User: The target is a SpoVT-AbrB domain-containing protein from the Asgard group.

Target sequence: MNKEQILRSTLNLNIIENHNLLYFNIPKEIVQKLALTANDLLEYDVRENLFFFRKKGSQSKPKKIQHNIFSGLQVERNVTRNNTVLRTNLPKEVAQPLAIKKGDKVEIIFDGKVIVGHKKL

Starting nanobody, numbered sequentially: DVQLVESGGGLVQPGGSLRLSCAASESNFEKYVMAWYRQGPGEQRELVAVIVNSRNKAYADSVKGRFTISRDNAKNMVYLLMSNLRPEDTAVYYCNRLGRDPWGQGTQVTVSS

Co-folded model of the target and the binder:
């Protein structure tokens, strides 16, 4: 029961804009599951109408047996603290291919170490 | 406990088609993000396709337009329809929950004339 509830973390992000950059507040469930703190790095990838992010360093240094979920996109953004909320930039390299803009709602699914997201239509 | 059983591989000529199947042995399958990976000889395992649901899928550039991922949540199945196969598609194919343990045995696809 509890394991299934953890794996069922479907959450909505509201995309906000500040100084022509896009941001979102990181939901507390994701902060807790990934043990995020300010200045942690998130690495992103985008494919089709999906994007992916994970905490950089959550995988050990490259091992021969590790598979690569991301195939060469090297986009990283800091986690920053705004009062009691952690937030991060949504990179233009992710937002532009997905046509994500201010005010859009984005659904994310937390499944293990990687978060999968898509724009809600 | 999750068990994943891949099937449908085989030997096929270039330009041919195959449909891979993945049976998952757990409840709540519909809540998982599922993916297909492949591993060629001497290669690292690479992501091929991802499916959240019928409208939210993604593909590696090397297979886009040729492969189609789908799922049947009532049957706990994930599929990979492979068309216009090329020799470089030769690999062991695995279905998986975005790289989580455990992994199945995979199914061998060999594209050769």
């Amino acid at each position: 029961m509890n394991k299934e509830q953890i794996l069922r973390s479907t959450l909505n992000l509201n995309i906000i804009e500040n100084h022509n950059l896009l941001y979102f507040n990181i939901p507390k469930e994701i902060v807790q599951k990934l043990a995020l703190t300010a200045n942690d790095l998130l690495e992103y990838d985008v494919r089709e109408n999906l994007f992916f992010f994970r905490k950089k360093g959550s995988q050990s240094k490259p091992k021969k047996i590790q598979h690569n979920i991301f195939s060469g996109l090297q986009v990283e953004r800091n986690v920053t603290r705004n009062n009691t909320v952690l937030r991060t930039n949504l990179p233009k390299e992710v937002a532009q291919p997905l046509a994500i803009k201010k005010g859009d709602k984005v659904e994310i699914i937390f499944d293990g170490k990687v978060i999968v997201g898509h724009k809600k239509l | 406990d999750v068990q994943l059983v891949e099937s449908g591989g085989g030997l096929v000529q270039p330009g041919g088609s195959l449909r891979l199947s993945c049976a998952a042995s757990e409840s709540n399958f519909e809540k998982y993000v599922m993916a297909w990976y492949r591993q060629g000889p001497g290669e690292q395992r690479e992501l091929v396709a991802v499916i959240v649901n019928s409208r939210n899928k993604a593909y590696a550039d090397s297979v886009k337009g040729r492969f189609t991922i789908s799922r049947d949540n009532a049957k706990n199945m994930v599929y990979l329809l492979m068309s216009n196969l090329r020799p470089e598609d030769t690999a062991v194919y695995y279905c998986n929950r975005l790289g989580r343990d455990p992994w199945g045995q995979g199914t061998q696809v060999t594209v050769s004339s």

All structures and binding outcomes here are predicted from modelled interfaces, not measured. Characterise the binding outcome of the nanobody edits N56F and A58G.

Model: Greatly impaired predicted binding. In the parent sequence's CDR2, Asn56 hydrogen-bonds to target Asn49 and His118, while Ala58 rests against target Arg47, Glu48 and Leu50. The mutant finds no reliable placement. Phenylalanine cannot make those bonds and glycine has no side chain, so either edit could be responsible.

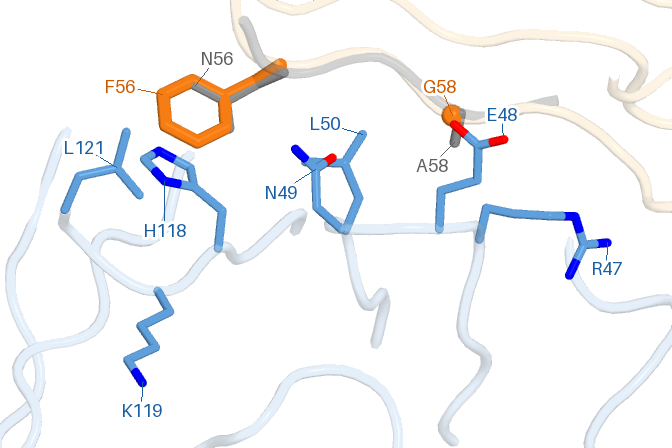
N56F and A58G near target Arg47, Glu48, Asn49, Leu50 and His118, with old side chains gray, new ones orange and target residues blue. Only one of the repeated predictions is pictured each time, with dashes for its possible hydrogen bonds; the discussion ignores those that don't recur across predictions.

User: Do Y32W and N56L weaken binding?

Model: Yes, they are predicted to. In CDR1, tryptophan only grazes target Asp111, as tyrosine does. Binder Leu56 trades hydrogen bonds for packing against target Leu50 and His118, the nanobody shifts, and its Val52 leaves Leu50. The lost polar contacts are a plausible cause.

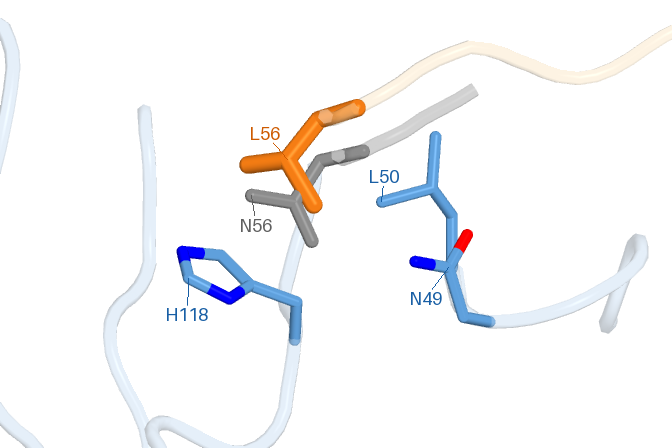
N56L beside target Asn49, Leu50 and His118.

User: V50I, R55Y and N56L: keep or toss, binding-wise?

Model: Toss; predicted binding worsens. In CDR2, residue 50 moves from target Leu50 to Phe52, residue 55 loses its backbone hydrogen bond to target Asn49, and Leu56 meets target His118 without bonding. The shifted nanobody gains contacts with target Glu48 and Val114, apparently without making up the loss.

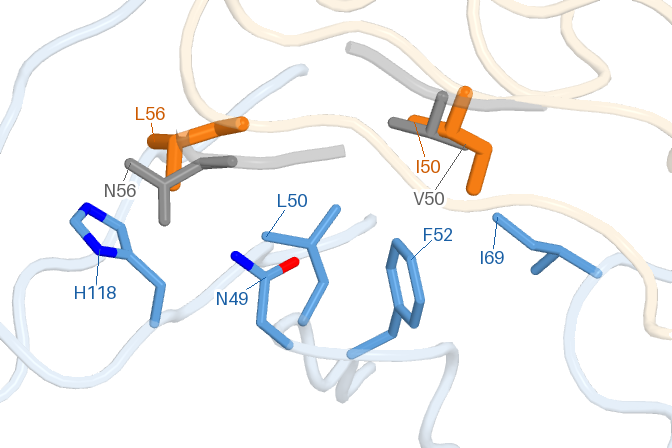
N56L and V50I among target Asn49, Leu50, Phe52 and His118.

User: Characterise the binding outcome of V33Y, Y59I and R100K.

Model: Sharply impaired, in the prediction, with no dependable binding arrangement. CDR1's Val33 normally sits against target Ile109 and Val116, whereas CDR2's Tyr59 and CDR3's Arg100 only skim the target. Tyrosine may be too large for that hydrophobic patch, though its effect is not isolated.

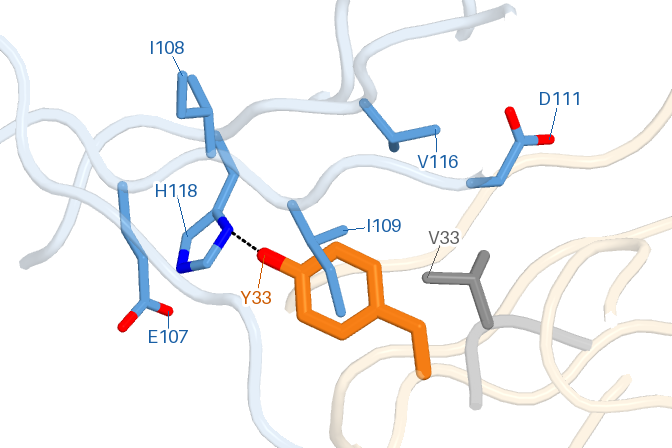
V33Y near target Ile109, Asp111 and Val116.

User: Does V33E, with the same Y59I and R100K, weaken binding?

Model: Yes, predicted binding falls steeply, and the complex is again uncertain. Burying a charge against target Ile109 and Val116 is probably costly. Both results suggest binder position 33 needs a small hydrophobic residue, although the shared edits could also contribute.

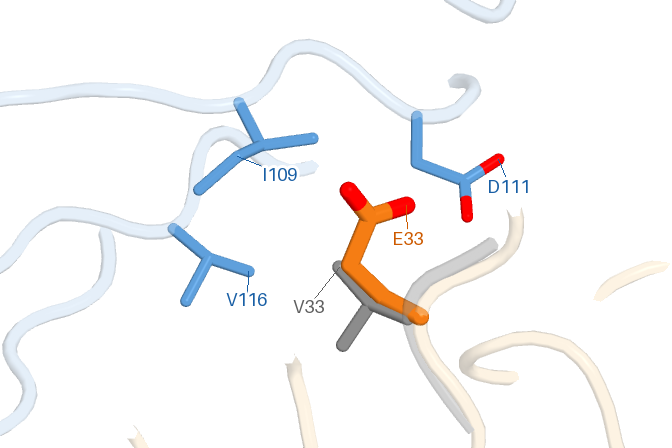
V33E laid onto the parent's pose, beside target Ile109, Asp111 and Val116.

User: N56L, K57Y and G99P: keep or toss?

Model: Toss; computed binding is far worse, with no convincing fit. Binder Asn56's hydrogen-bonding amide is gone again. In the parent sequence, Lys57 brushes the target and CDR3's Gly99 makes no lasting contact, so their contacts explain little, though proline might restrict the loop.

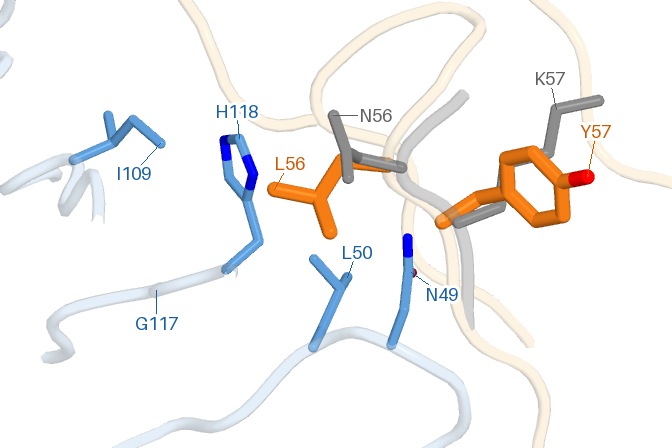
N56L and K57Y laid onto the parent's pose, near target Asn49, Leu50 and His118.

User: Characterise the binding outcome of V50I and Y59N.

Model: Essentially unchanged predicted binding, so the parent sequence stays. Binder residue 50 swaps one hydrophobic partner, target Leu50, for another, Phe52. Binder Asn59 gains a backbone hydrogen bond to target Glu48, while framework Lys64 loses its salt bridge there. These trades may cancel.

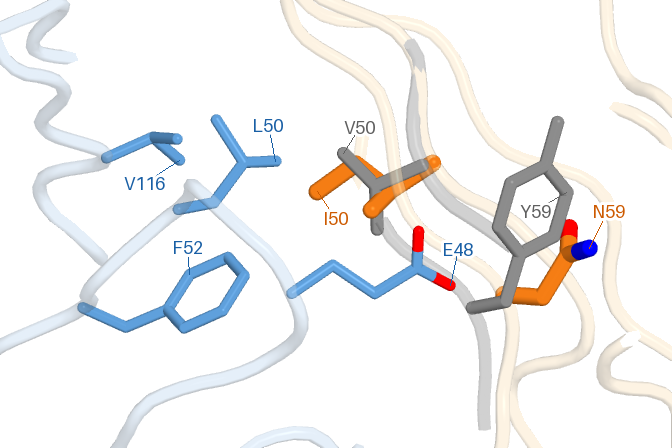
V50I and Y59N with target Glu48, Leu50 and Phe52.

User: Do N28F and Y32H weaken binding?

Model: No, they are predicted to strengthen it, and this mutant becomes the parent sequence. CDR1's His32 packs against and hydrogen-bonds to target Asp111, which tyrosine hardly engages. Binder Tyr59 and Arg100 gain hydrogen bonds to target Glu48 and Asp111, respectively. Binder residue 28 has no steady contact before or after, but the edits' contributions cannot be separated.

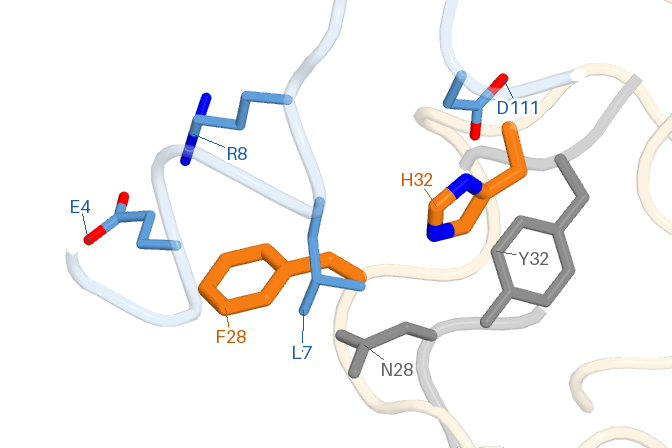
Y32H and N28F near target Glu4, Leu7, Arg8 and Asp111.

User: V52R and N53H: keep or toss, binding-wise?

Model: Toss; predicted binding worsens greatly, and no trustworthy complex emerges. CDR2's Val52 nestles against target Leu50 and Ile109, a nonpolar spot probably unsuited to a long, charged arginine. Neighbouring binder Asn53 has no regular contact to lose.

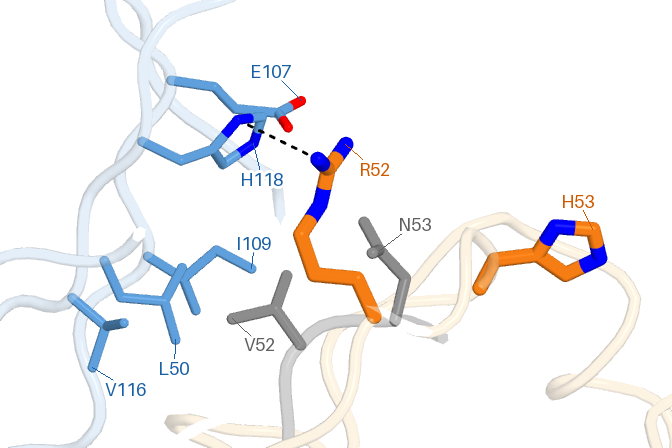
V52R and N53H near target Leu50, Glu107 and Ile109.

User: Characterise the binding outcome of H32Y and A58V.

Model: Severely impaired modelled binding, without a reliable placement. The reversion removes the histidine bonded to target Asp111, but the starting nanobody docks with tyrosine there. That casts suspicion on A58V, whose branched side chain may crowd target Arg47, Leu50 and Phe52.

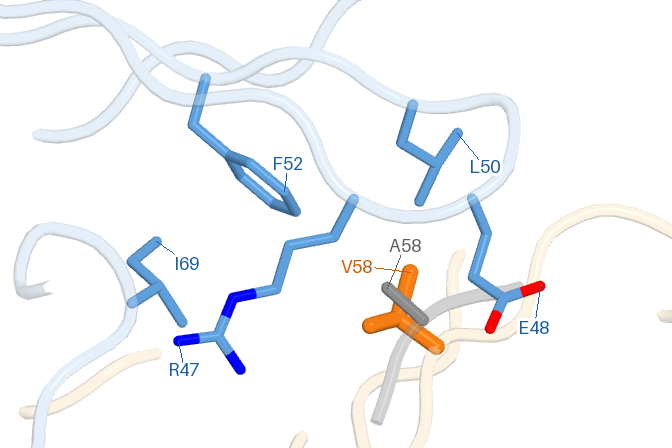
A58V among target Arg47, Glu48, Leu50 and Phe52.

User: Do K57R and G99I weaken binding?

Model: No, predicted binding looks unaffected, and neither is carried forward. Both positions touch the target only lightly, before and after. As the nanobody shifts, its Leu98 gains packing with target Phe52 and Val114, perhaps offsetting its Arg100's lost hydrogen bond to target Asp111.

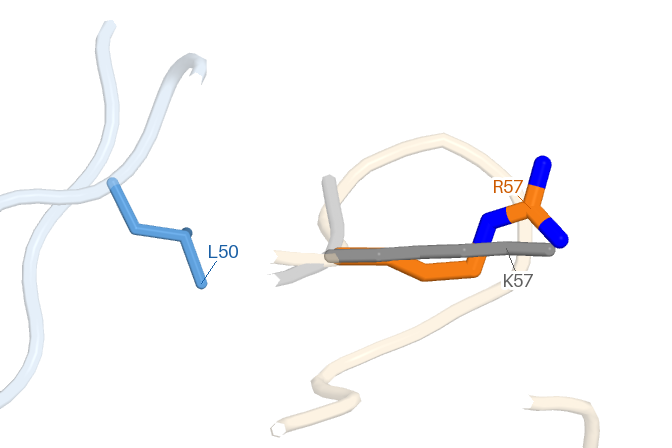
K57R beside target Leu50.

User: V52L and A58N: keep or toss?

Model: Toss; expected binding is much worse, and the docking is unresolved. Binder Val52 and Ala58 both lean on target Leu50 in the parent sequence. Each replacement is larger, suggesting little spare room at one or both sites.

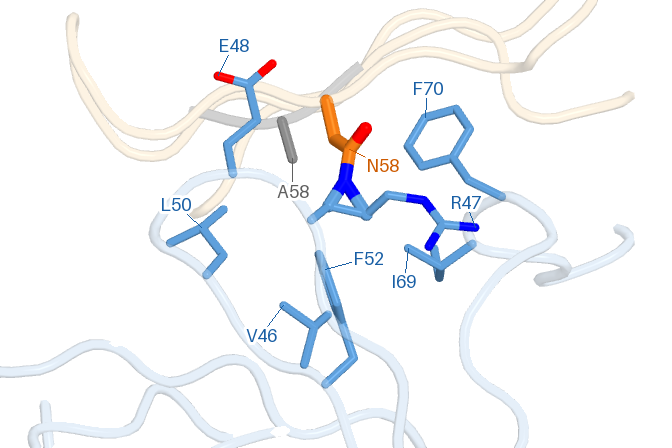
A58N near target Arg47, Glu48, Leu50 and Phe52.

User: Characterise the binding outcome of V52T and L98I.

Model: Greatly impaired, by prediction. Binder Thr52 still meets target Leu50 and Ile109, but brings a hydroxyl to a nonpolar surface. CDR3's residue 98 loses its backbone hydrogen bond with target Lys113 and moves from Val116 to Asp111 and Val114. The nanobody shifts, shedding hydrogen bonds to target Glu48, Asn49 and Asp111, which may explain the drop.

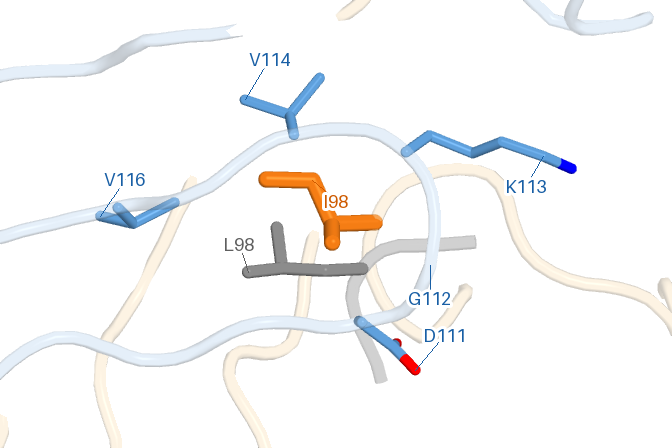
L98I beside target Asp111, Lys113, Val114 and Val116.

User: Do Y59G and L98R weaken binding?

Model: Yes, heavily, in the prediction. Binder Gly59 loses the backbone bond to target Glu48. Binder Arg98 gives up target Lys113 and Val116 for a salt bridge with Asp111, while binder His32's hydrogen bond and Lys64's salt bridge disappear. The new charge pair seems poor compensation.

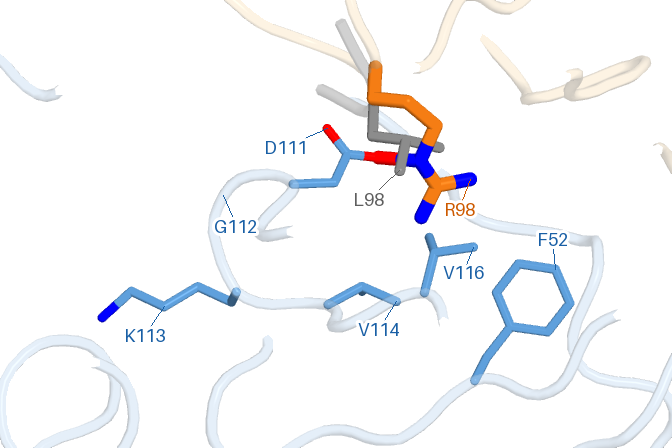
L98R near target Asp111, Lys113 and Val116.

User: H32F and Y59R: keep or toss, binding-wise?

Model: Keep; predicted binding improves, making this the parent sequence. Binder Arg59 retains the backbone bond to target Glu48 and takes over the salt bridge from binder Lys64. Binder Phe32 exchanges target Asp111 for hydrophobic Ile6, while binder Arg97 pairs with Asp111. Target Asn49 now bonds to binder Lys57's backbone instead of Asn56. Either edit, or both, may drive the gain.

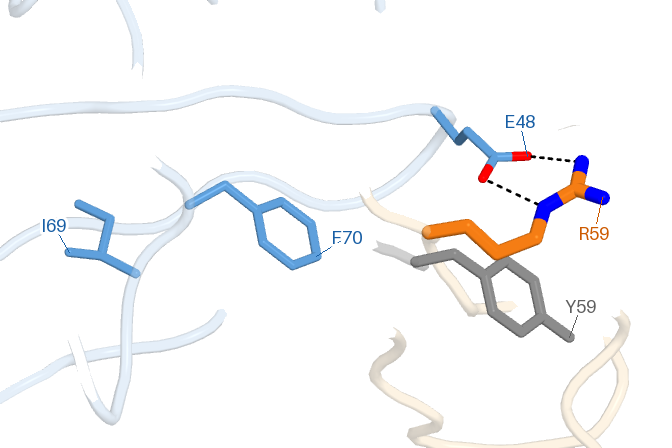
Y59R with target Glu48, Ile69 and Phe70.

User: Characterise the binding outcome of S54A and G99D.

Model: About unchanged computed binding, so the parent sequence stands. CDR2's residue 54 has no stable target contact either way. Binder Asp99 hydrogen-bonds to target Asn68, which glycine only brushes, but binder Arg97 loses packing against target Asp111, possibly evening things out.

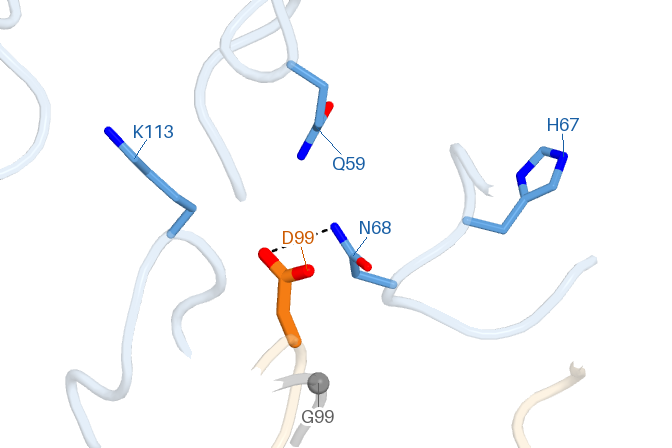
G99D near target His67, Asn68 and Lys113.

User: Do F32L and L98I weaken binding?

Model: No, modelled binding looks unaffected, and neither is adopted. Binder Leu32 loses phenylalanine's contact with target Ile6, while binder Ile98 turns glancing contacts into packing against target Phe52 and Val116. Isoleucine at 98 therefore seems tolerable in this setting.

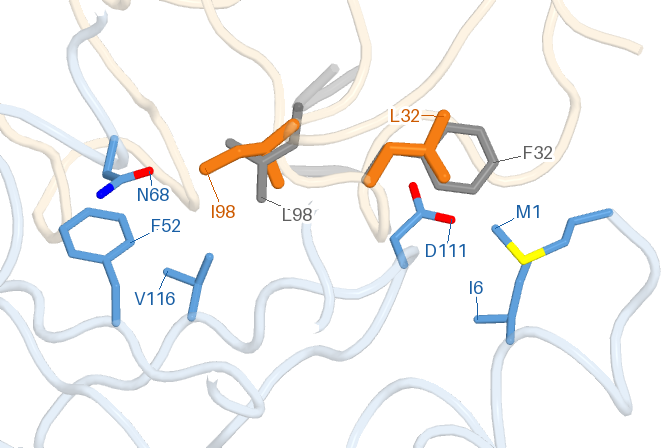
L98I and F32L among target Met1, Ile6, Phe52 and Val116.

User: S54A, G99D and R100G: keep or toss?

Model: Keep all three; predicted binding improves. Since the first two together are neutral, R100G makes the difference in this background, despite removing arginine's salt bridge and hydrogen bond to target Asp111. Binder Asp99 now lies against target Gly112 and Val114 and hydrogen-bonds to Lys113's backbone, and binder Asn56 regains its bond to target Asn49. Glycine, with no steady contact itself, may let CDR3 settle against this target loop.

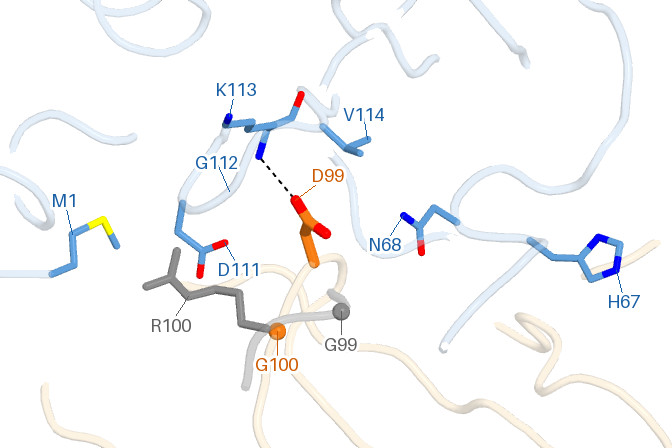
G99D and R100G near target Asp111, Gly112, Lys113 and Val114.

User: Which design is best overall?

Model: The one carrying N28F, Y32F, S54A, Y59R, G99D and R100G. It has a confidently modelled interface and far better predicted binding than the start.

Final sequence: DVQLVESGGGLVQPGGSLRLSCAASESFFEKFVMAWYRQGPGEQRELVAVIVNARNKARADSVKGRFTISRDNAKNMVYLLMSNLRPEDTAVYYCNRLDGDPWGQGTQVTVSS

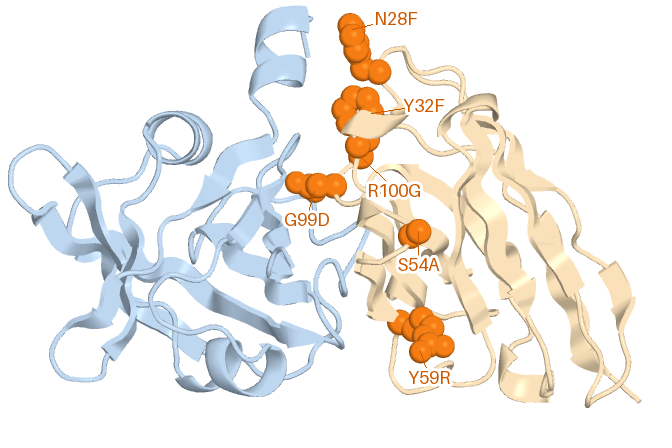
The final complex, with the target pale blue, the binder pale orange and side chains that differ from the start as orange spheres.

User: What does this target want from a binder?

Model: The predictions favor compact hydrophobic residues against the target's strands: binder Val33 on Ile109 and Val116, binder Val52 on Leu50 and Ile109, and binder Ala58 by Arg47 and Leu50. Binder positions 50 and 98 can tolerate isoleucine, and phenylalanines at 28 and 32 cover target Ile6.

Around that core, they favor polar partners: binder Asn56 for target Asn49 and His118, binder Arg59 and Arg97 for acidic target Glu48 and Asp111, and binder Asp99, beside a flexible Gly100, for target Lys113's backbone.

They argue against bulk or charge at binder positions 33 and 52, larger residues at 58, hydrophobic replacements at 56 and arginine at 98. Because the edits come in groups, these preferences remain inferences.